Q: A tyrosine in a loop, with a second tyrosine right beside it, marks this site on a DUF4180 domain-containing protein from Kribbella. The binder is a 94-residue minibinder.

Target sequence: MTDQVVKYGGHVVVAVSPDGPPIKTDQDVVDLIASHYYDEVEWFALPVERLDDAFFGLSSRIAGDIVQRFVMYGHQLAIVGDISHHLADSSNLRAFVDEANRGRQVWFLPDLTTLTERLSA

Starting binder: NDPTPEERKKNGKIFFKEQEKVLSESGLSSEDKARIIKANAEVLKKAIGAEKKERKAILLPHDLSAKKVPEDVSKVMSKLIGILGDLMLGPSNN

Backbone model:
């Protein structure tokens, strides 16, 4: 499967393919952004299948670094998929996700449909 | 050789990789890096669709003197505009 560029209510969203290597480093993020630079992307919807479990371990700073790279390049990020087992293991992650979802830099959502509904509202 | 629009799109991907390398080695703040990235993204978008004469005009290294731009930021921007010019106009024989 390949990444798909979709418009929802005037918002350009890249639905990143679940197939492919993990996105772990700043360079992985830049490579993804570069492959879509001509699409005028507002949101990247990144499926949880493209992330290592280390992303959800807040002590590693991986999540912060990845989010900051998207922000530095002018993009917003949605992590889409089931993260319930990570949430069960970490109250700090639950708090982080709750706060993130109240903002506009990174959202943790169960699926792409939820993202499109929030952008259409 | 004057790159085609399709070659310019491919070269835009190369520019992002070169830009990240230059910025990561620069020592600039995250705020300065973001400002540079945004400015270059605007130039890149225009250069992909523009005719060669317009591309030469927008890719000239120079218009930083009238702005409040620190010398270290100015040096990095000039280097990046040079790289972008090579990618959008063809190396050295523009």
């Amino acid at each position: 499967m390949t990444d798909q560029v979709v418009k929802y209510g005037g918002h350009v969203v890249v639905a990143v393919s679940p197939d492919g290597p993990p996105i772990k480093t700043d360079q992985d993020v830049v490579d993804l952004i570069a492959s879509h630079y001509y699409d005028e992307v507002e949101w990247f919807a990144l499926p949880v299948e493209r992330l290592d479990d280390a992303f959800f371990g807040l002590s590693s700073r991986i999540a912060g670094d990845i989010v900051q790279r998207f922000v530095m390049y002018g993009h917003q990020l949605a992590i889409v998929g089931d993260i319930s087992h990570h949430l069960a293991d970490s109250s700090n992650l639950r708090a982080f996700v709750d706060e993130a979802n109240r903002g506009r830099q990174v959202w943790f959502l169960p699926d792409l449909t939820t993202l499109t509904e929030r952008l259409s509202a | 050789n004057d790159p085609t629009p399709e070659e310019r799109k491919k070269n835009g991907k190369i520019f992002f990789k070169e830009q990240e390398k230059v910025l990561s080695e620069s020592g600039l703040s995250s705020e300065d890096k973001a400002r540079i990235i945004k400015a270059n993204a605007e130039v890149l978008k225009k250069a992909i669709g523009a005719e060669k004469k317009e591309r030469k005009a927008i890719l000239l290294p120079h218009d930083l003197s009238a702005k409040k731009v620190p010398e270290d930021v100015s040096k990095v921007m000039s280097k990046l505009i040079g790289i972008l010019g090579d990618l959008m106009l063809g190396p050295s024989n523009n």

How do they fit together?

A: The structures and binding effects described here are computed, not measured. The binder's first two helices cover target loop residue Y37 and a helical surface that includes V30, A34, R69, M72 and Y73. Each candidate is compared with the parent sequence, the best design up to that point.

Q: What does F16T+E20W do to the binder?

A: It is predicted to bind much more weakly, with no reliable pose. Parent F16 rests against target A34, Y37 and Y73, while E20 forms a salt bridge with target R69 and a hydrogen bond to Y73. Either substitution could be responsible.

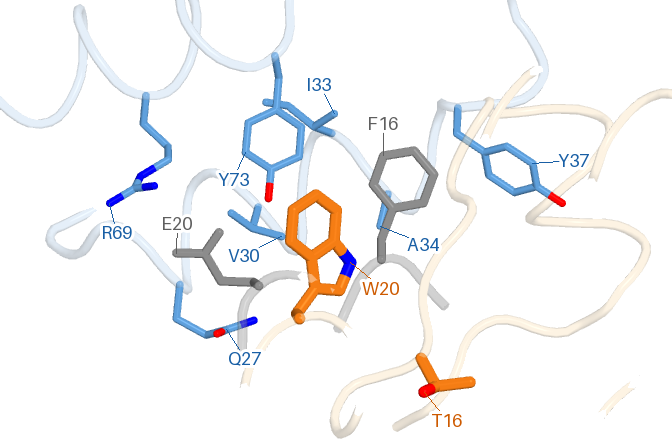
F16T+E20W overlaid on the parent pose near target A34, Y37, R69 and Y73, with old side chains gray, new ones orange and target residues blue. These views use one predicted model apiece and draw its polar contacts as dashes; a bond that most other predictions lack is treated as absent in the text.

Q: And K45S?

A: This is predicted to be strongly deleterious, leaving no dependable placement. Serine cannot reproduce the lysine's salt bridge to target E40, though that loss may not be the whole explanation.

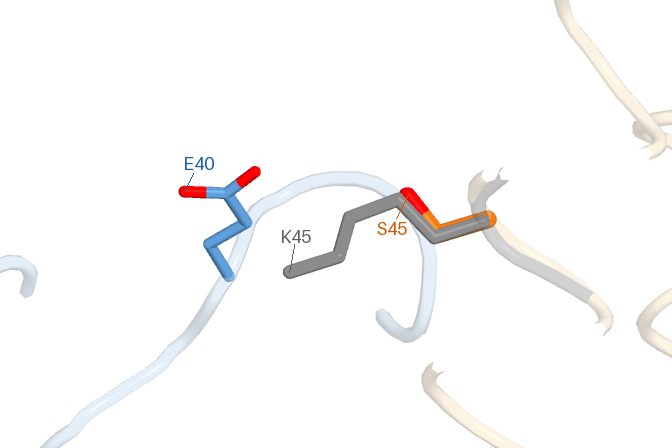
K45S overlaid on the parent pose beside target E40.

Q: How about K10P+L44F?

A: Predicted binding is far weaker, and the pose is again uncertain. Binder K10 has no consistent target contact, but proline could disrupt its helix. Phenylalanine might also crowd target Y37, where L44 sits.

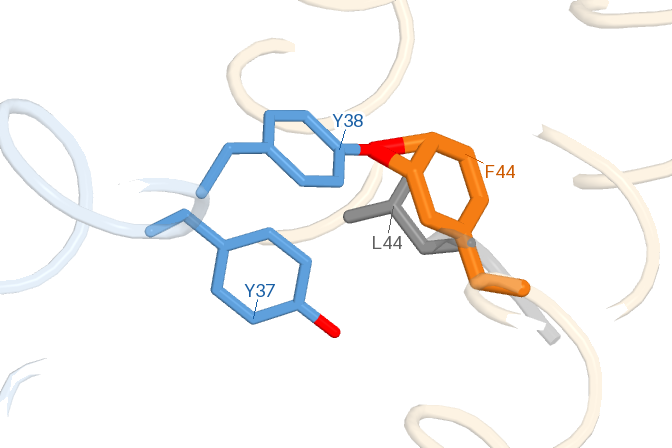
L44F with target Y37 and Y38.

Q: What about F16V alone?

A: It is predicted to bind more tightly and becomes the parent sequence. Valine touches the same target A34, Y37 and Y73, and binder K17 gains contacts with target Q27, D31 and A34. A smaller hydrophobe may let the first helix settle better. The K45 salt bridge disappears, so it is evidently dispensable here.

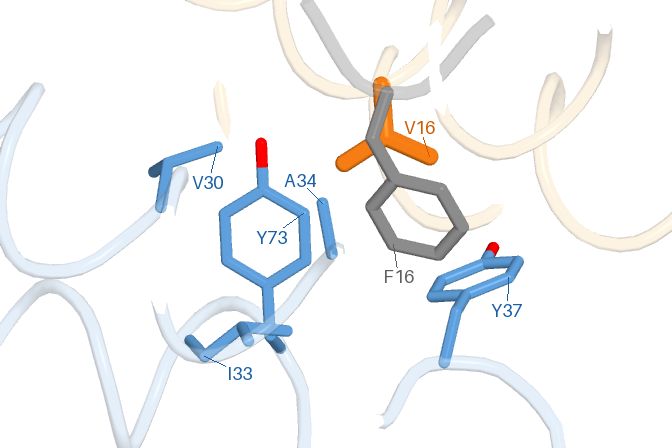
F16V among target A34, Y37 and Y73.

Q: What happens with S30D?

A: The mutation is predicted to be beneficial and is carried forward. In the second helix, the parent's serine only grazes target Q68 and M72, whereas aspartate lies against M72. Its negative charge may also suit nearby target R69, although no salt bridge between them appears.

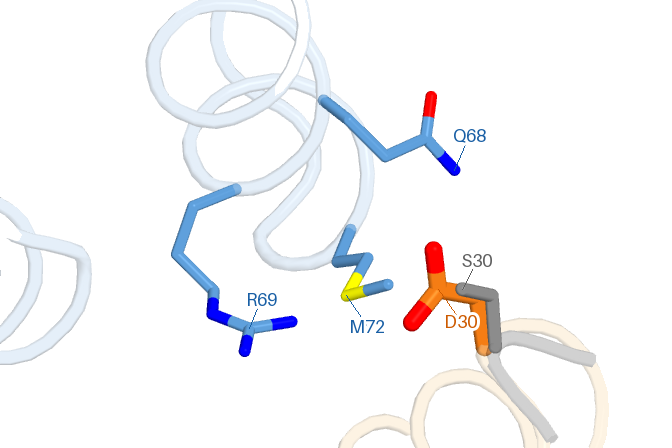
S30D near target Q68, R69 and M72.

Q: And K13F+K21R?

A: The pair is predicted to bind much more weakly. Phenylalanine keeps contact with target A34 and Y38 but cannot make the lysine's hydrogen bond to the target S35 backbone. Binder position 21 loses its faint touch on target Q27. The two effects cannot be separated.

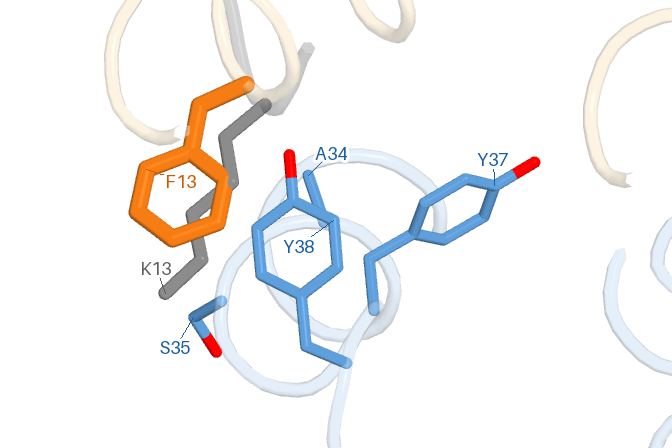
K13F beside target A34, S35 and Y38.

Q: What does I37K do?

A: It is predicted to be highly deleterious, and no trustworthy pose emerges. Binder I37 nestles against target M72 and Y73. Placing a charge on that nonpolar patch, near positive target R69, is probably costly.

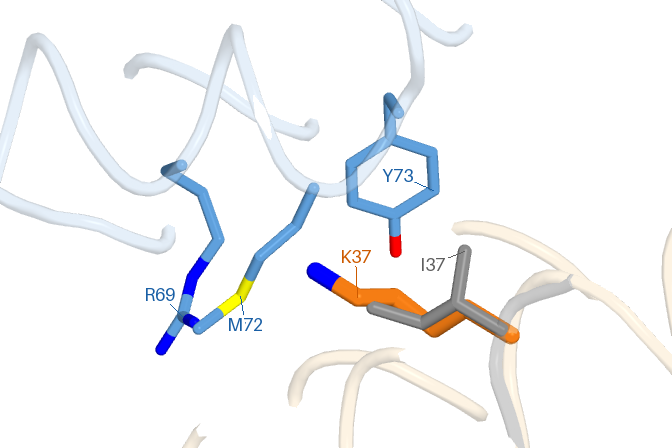
I37K overlaid on the parent pose by target R69, M72 and Y73.

Q: How does K33I+I48V fare?

A: This candidate is predicted to bind more tightly and takes over as the parent sequence. Binder K33 sits close to the like charge of target R69; isoleucine removes that pairing and contacts target M72. Binder position 48 stays against target Y38, and L44 gains a backbone hydrogen bond to it. Relief of repulsion is plausible, but neither mutation is tested alone.

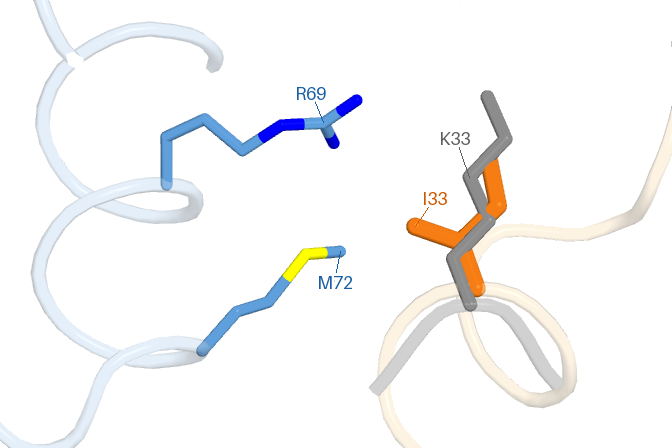
K33I beside target R69 and M72.

Q: And Q19T?

A: It is predicted to bind far more weakly, without a convincing pose. The parent's glutamine hydrogen-bonds to target Y73. Threonine is polar too, but probably too short to reach, and it favors helices less.

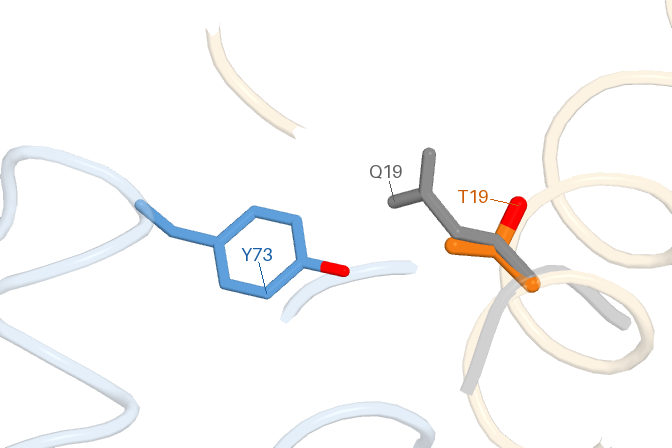
Q19T overlaid on the parent pose next to target Y73.

Q: What about E20N+I33W?

A: Together they are predicted to be strongly deleterious. Asparagine hydrogen-bonds to target Y73 but gives up the salt bridge to R69 and contacts with target D26, Q27 and V30. Tryptophan still meets target M72. The lost charge, the added bulk or both may matter.

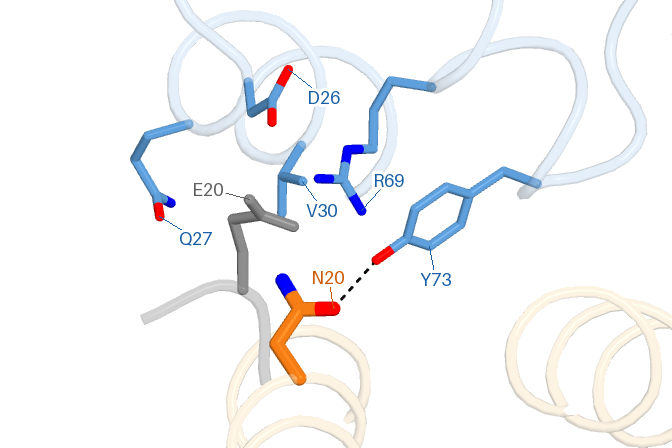
E20N near target D26, Q27, V30, R69 and Y73.

Q: What does L44F do by itself?

A: It is predicted to bind much more weakly. The ring touches target Y37 and Y38, but the backbone hydrogen bond to Y38 goes, and binder K9 and K13 lose their hold on that tyrosine. The larger side chain seems to disturb the fit around the loop.

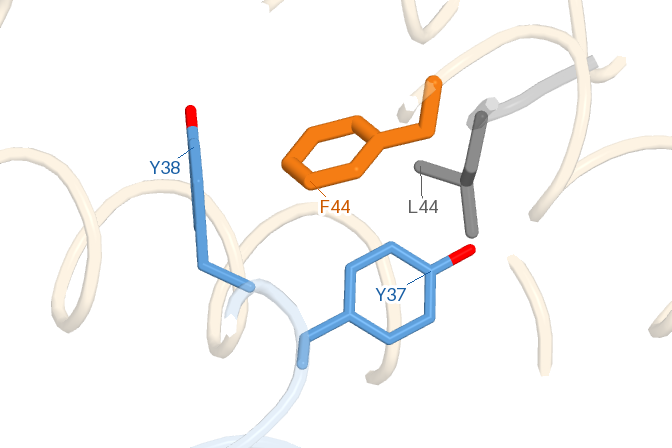
L44F against target Y37 and Y38.

Q: And K17Y?

A: The change is predicted to be highly deleterious. Tyrosine adds contact with target V30 and a hydrogen bond to D31, while the backbone hydrogen bond to target Q27 is lost. Binder V16 and Q19 also disengage from target Y73. Lysine's flexibility and positive charge may better suit a position beside acidic D31.

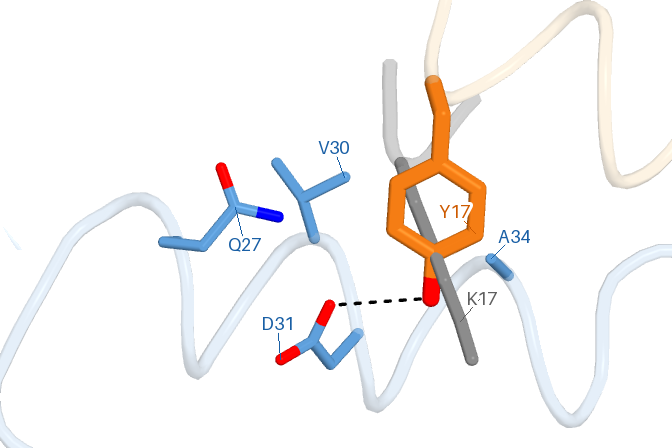
K17Y with target Q27, V30, D31 and A34.

Q: How about G12I+V16W?

A: Binding is predicted to be far weaker. Isoleucine reaches target Y37, where glycine only brushes Y38, and tryptophan adds target V30 and I33 to valine's partners. However, binder K13, K17 and E20 each lose a contact, suggesting that bulk at one or both positions displaces the helix.

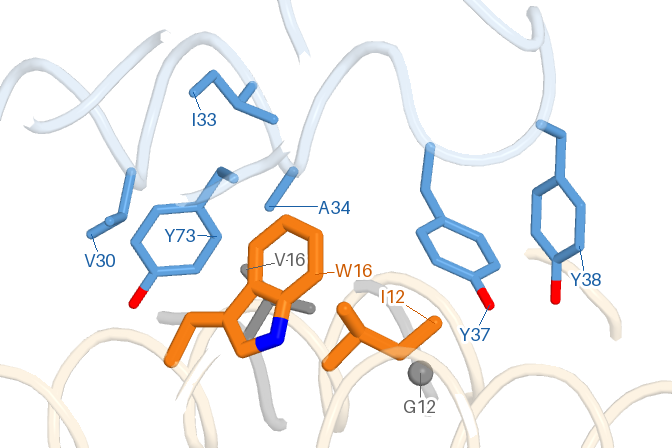
G12I+V16W near target V30, I33, A34, Y37, Y38 and Y73.

Q: What happens with K9P?

A: It is predicted to bind much more weakly. Proline keeps the contact with target Y38 and adds a backbone hydrogen bond, but binder L44 loses its own bond to Y38 and V16 leaves target Y73. Proline may distort the first helix.

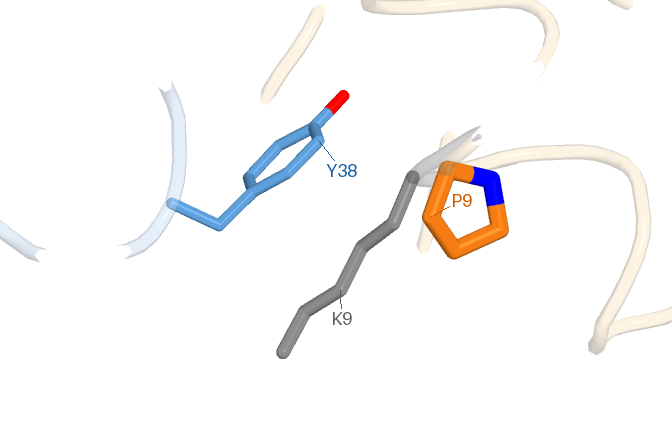
K9P beside target Y38.

Q: And R8A?

A: This is predicted to be strongly deleterious. Alanine sits against target Y38, which arginine scarcely meets, but the pose moves. Binder K9 and K13 trade Y38 for target S35, and K17 loses its bond to target Q27. The contacts do not reveal why the binder shifts.

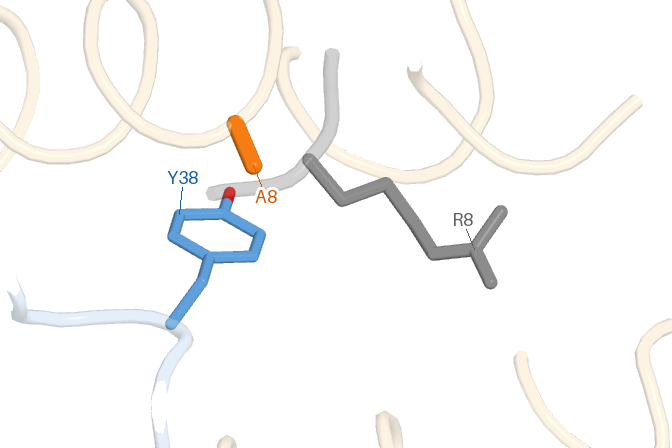
R8A near target Y38, with the parent overlaid on the new pose.

Q: What about K9W?

A: The candidate is predicted to bind far more weakly. Tryptophan still touches target Y38, yet the hydrogen bonds from binder K17 to target Q27 and binder Q19 to target Y73 vanish. Taken with K9P, this suggests that lysine helps position the helix in a way that contact with Y38 alone cannot.

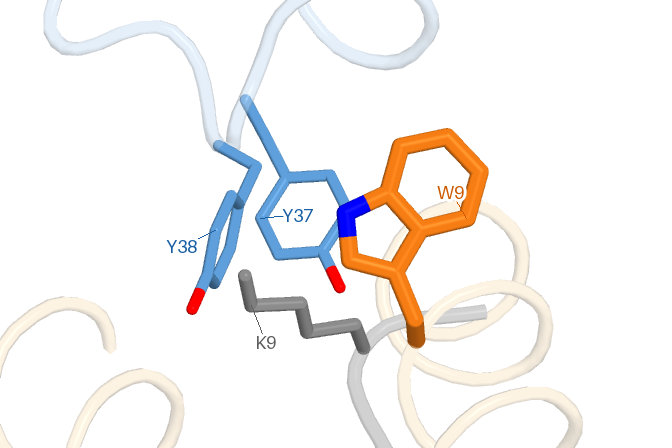
K9W by target Y37 and Y38.

Q: What does M88F do?

A: It is predicted to be neutral, so the parent sequence stays. Both side chains, on the binder's fifth helix, only skim target Y38.

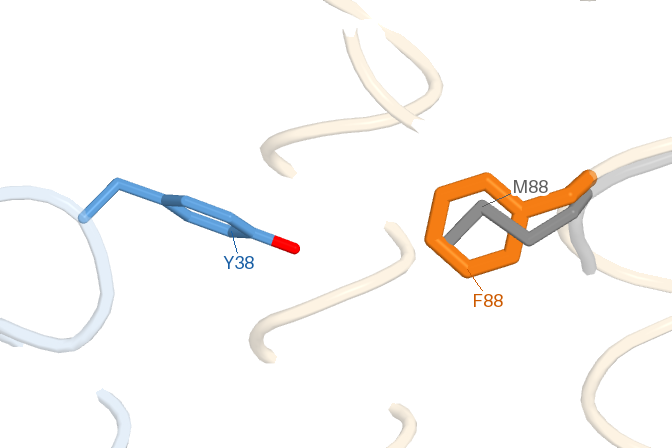
M88F near target Y38.

Q: And L44I?

A: It is predicted to bind about as tightly and is not adopted. Isoleucine keeps the contact with target Y37. The backbone hydrogen bond to Y38 is lost, but binder K9 gains one. Matching leucine's size may explain why it is tolerated where phenylalanine is not.

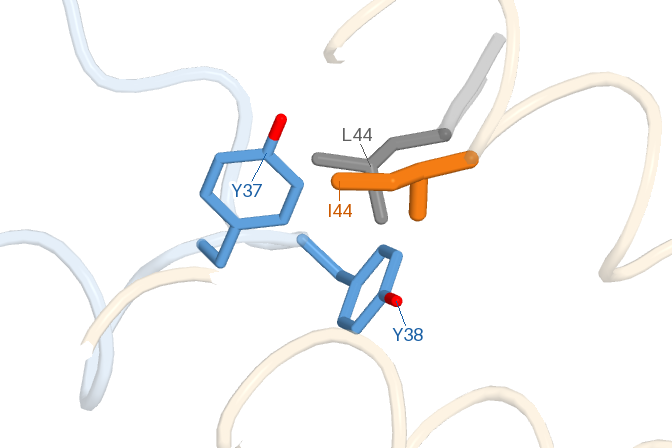
L44I against target Y37 and Y38.

Q: Which design comes out best overall?

A: The one carrying F16V+S30D+K33I+I48V, which is predicted to bind far more tightly than the start, with a confidently modelled interface.

Final binder: NDPTPEERKKNGKIFVKEQEKVLSESGLSDEDIARIIKANAEVLKKAVGAEKKERKAILLPHDLSAKKVPEDVSKVMSKLIGILGDLMLGPSNN

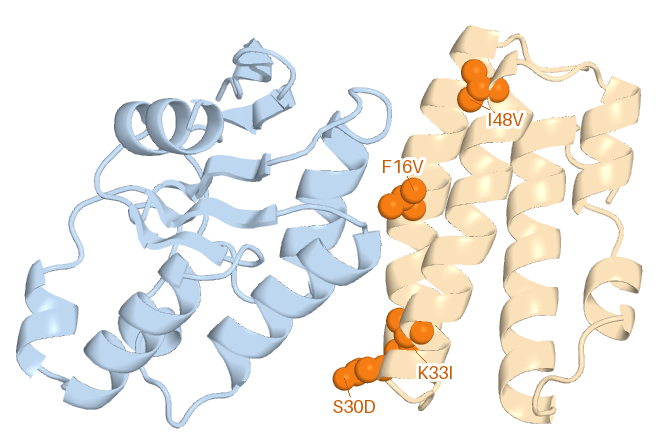
The final complex, with the target pale blue, the binder pale orange and the mutated side chains as orange spheres.

Q: What does this target want from a binder?

A: The predictions favor modest aliphatic side chains on its nonpolar surfaces. Binder V16 meets target A34, Y37 and Y73, and binder I33, A34 and I37 cover target M72. Leucine or isoleucine at binder 44 suits target Y37, with binder V48 against Y38.

Around those patches, they favor polar residues with the right reach: binder K9 and K13 at target Y38, K17 by target D31, Q19 bonding to target Y73, E20 pairing with target R69, and D30 at target Q68 and M72. Binder R8 is worth keeping despite its slight contact, as is K45.

They argue against positive charge at binder 37 and probably 33, proline in the first helix, and aromatic rings at binder 9, 17 and 44, and possibly 13 and 16. A gained local contact often comes at the expense of others along the helix.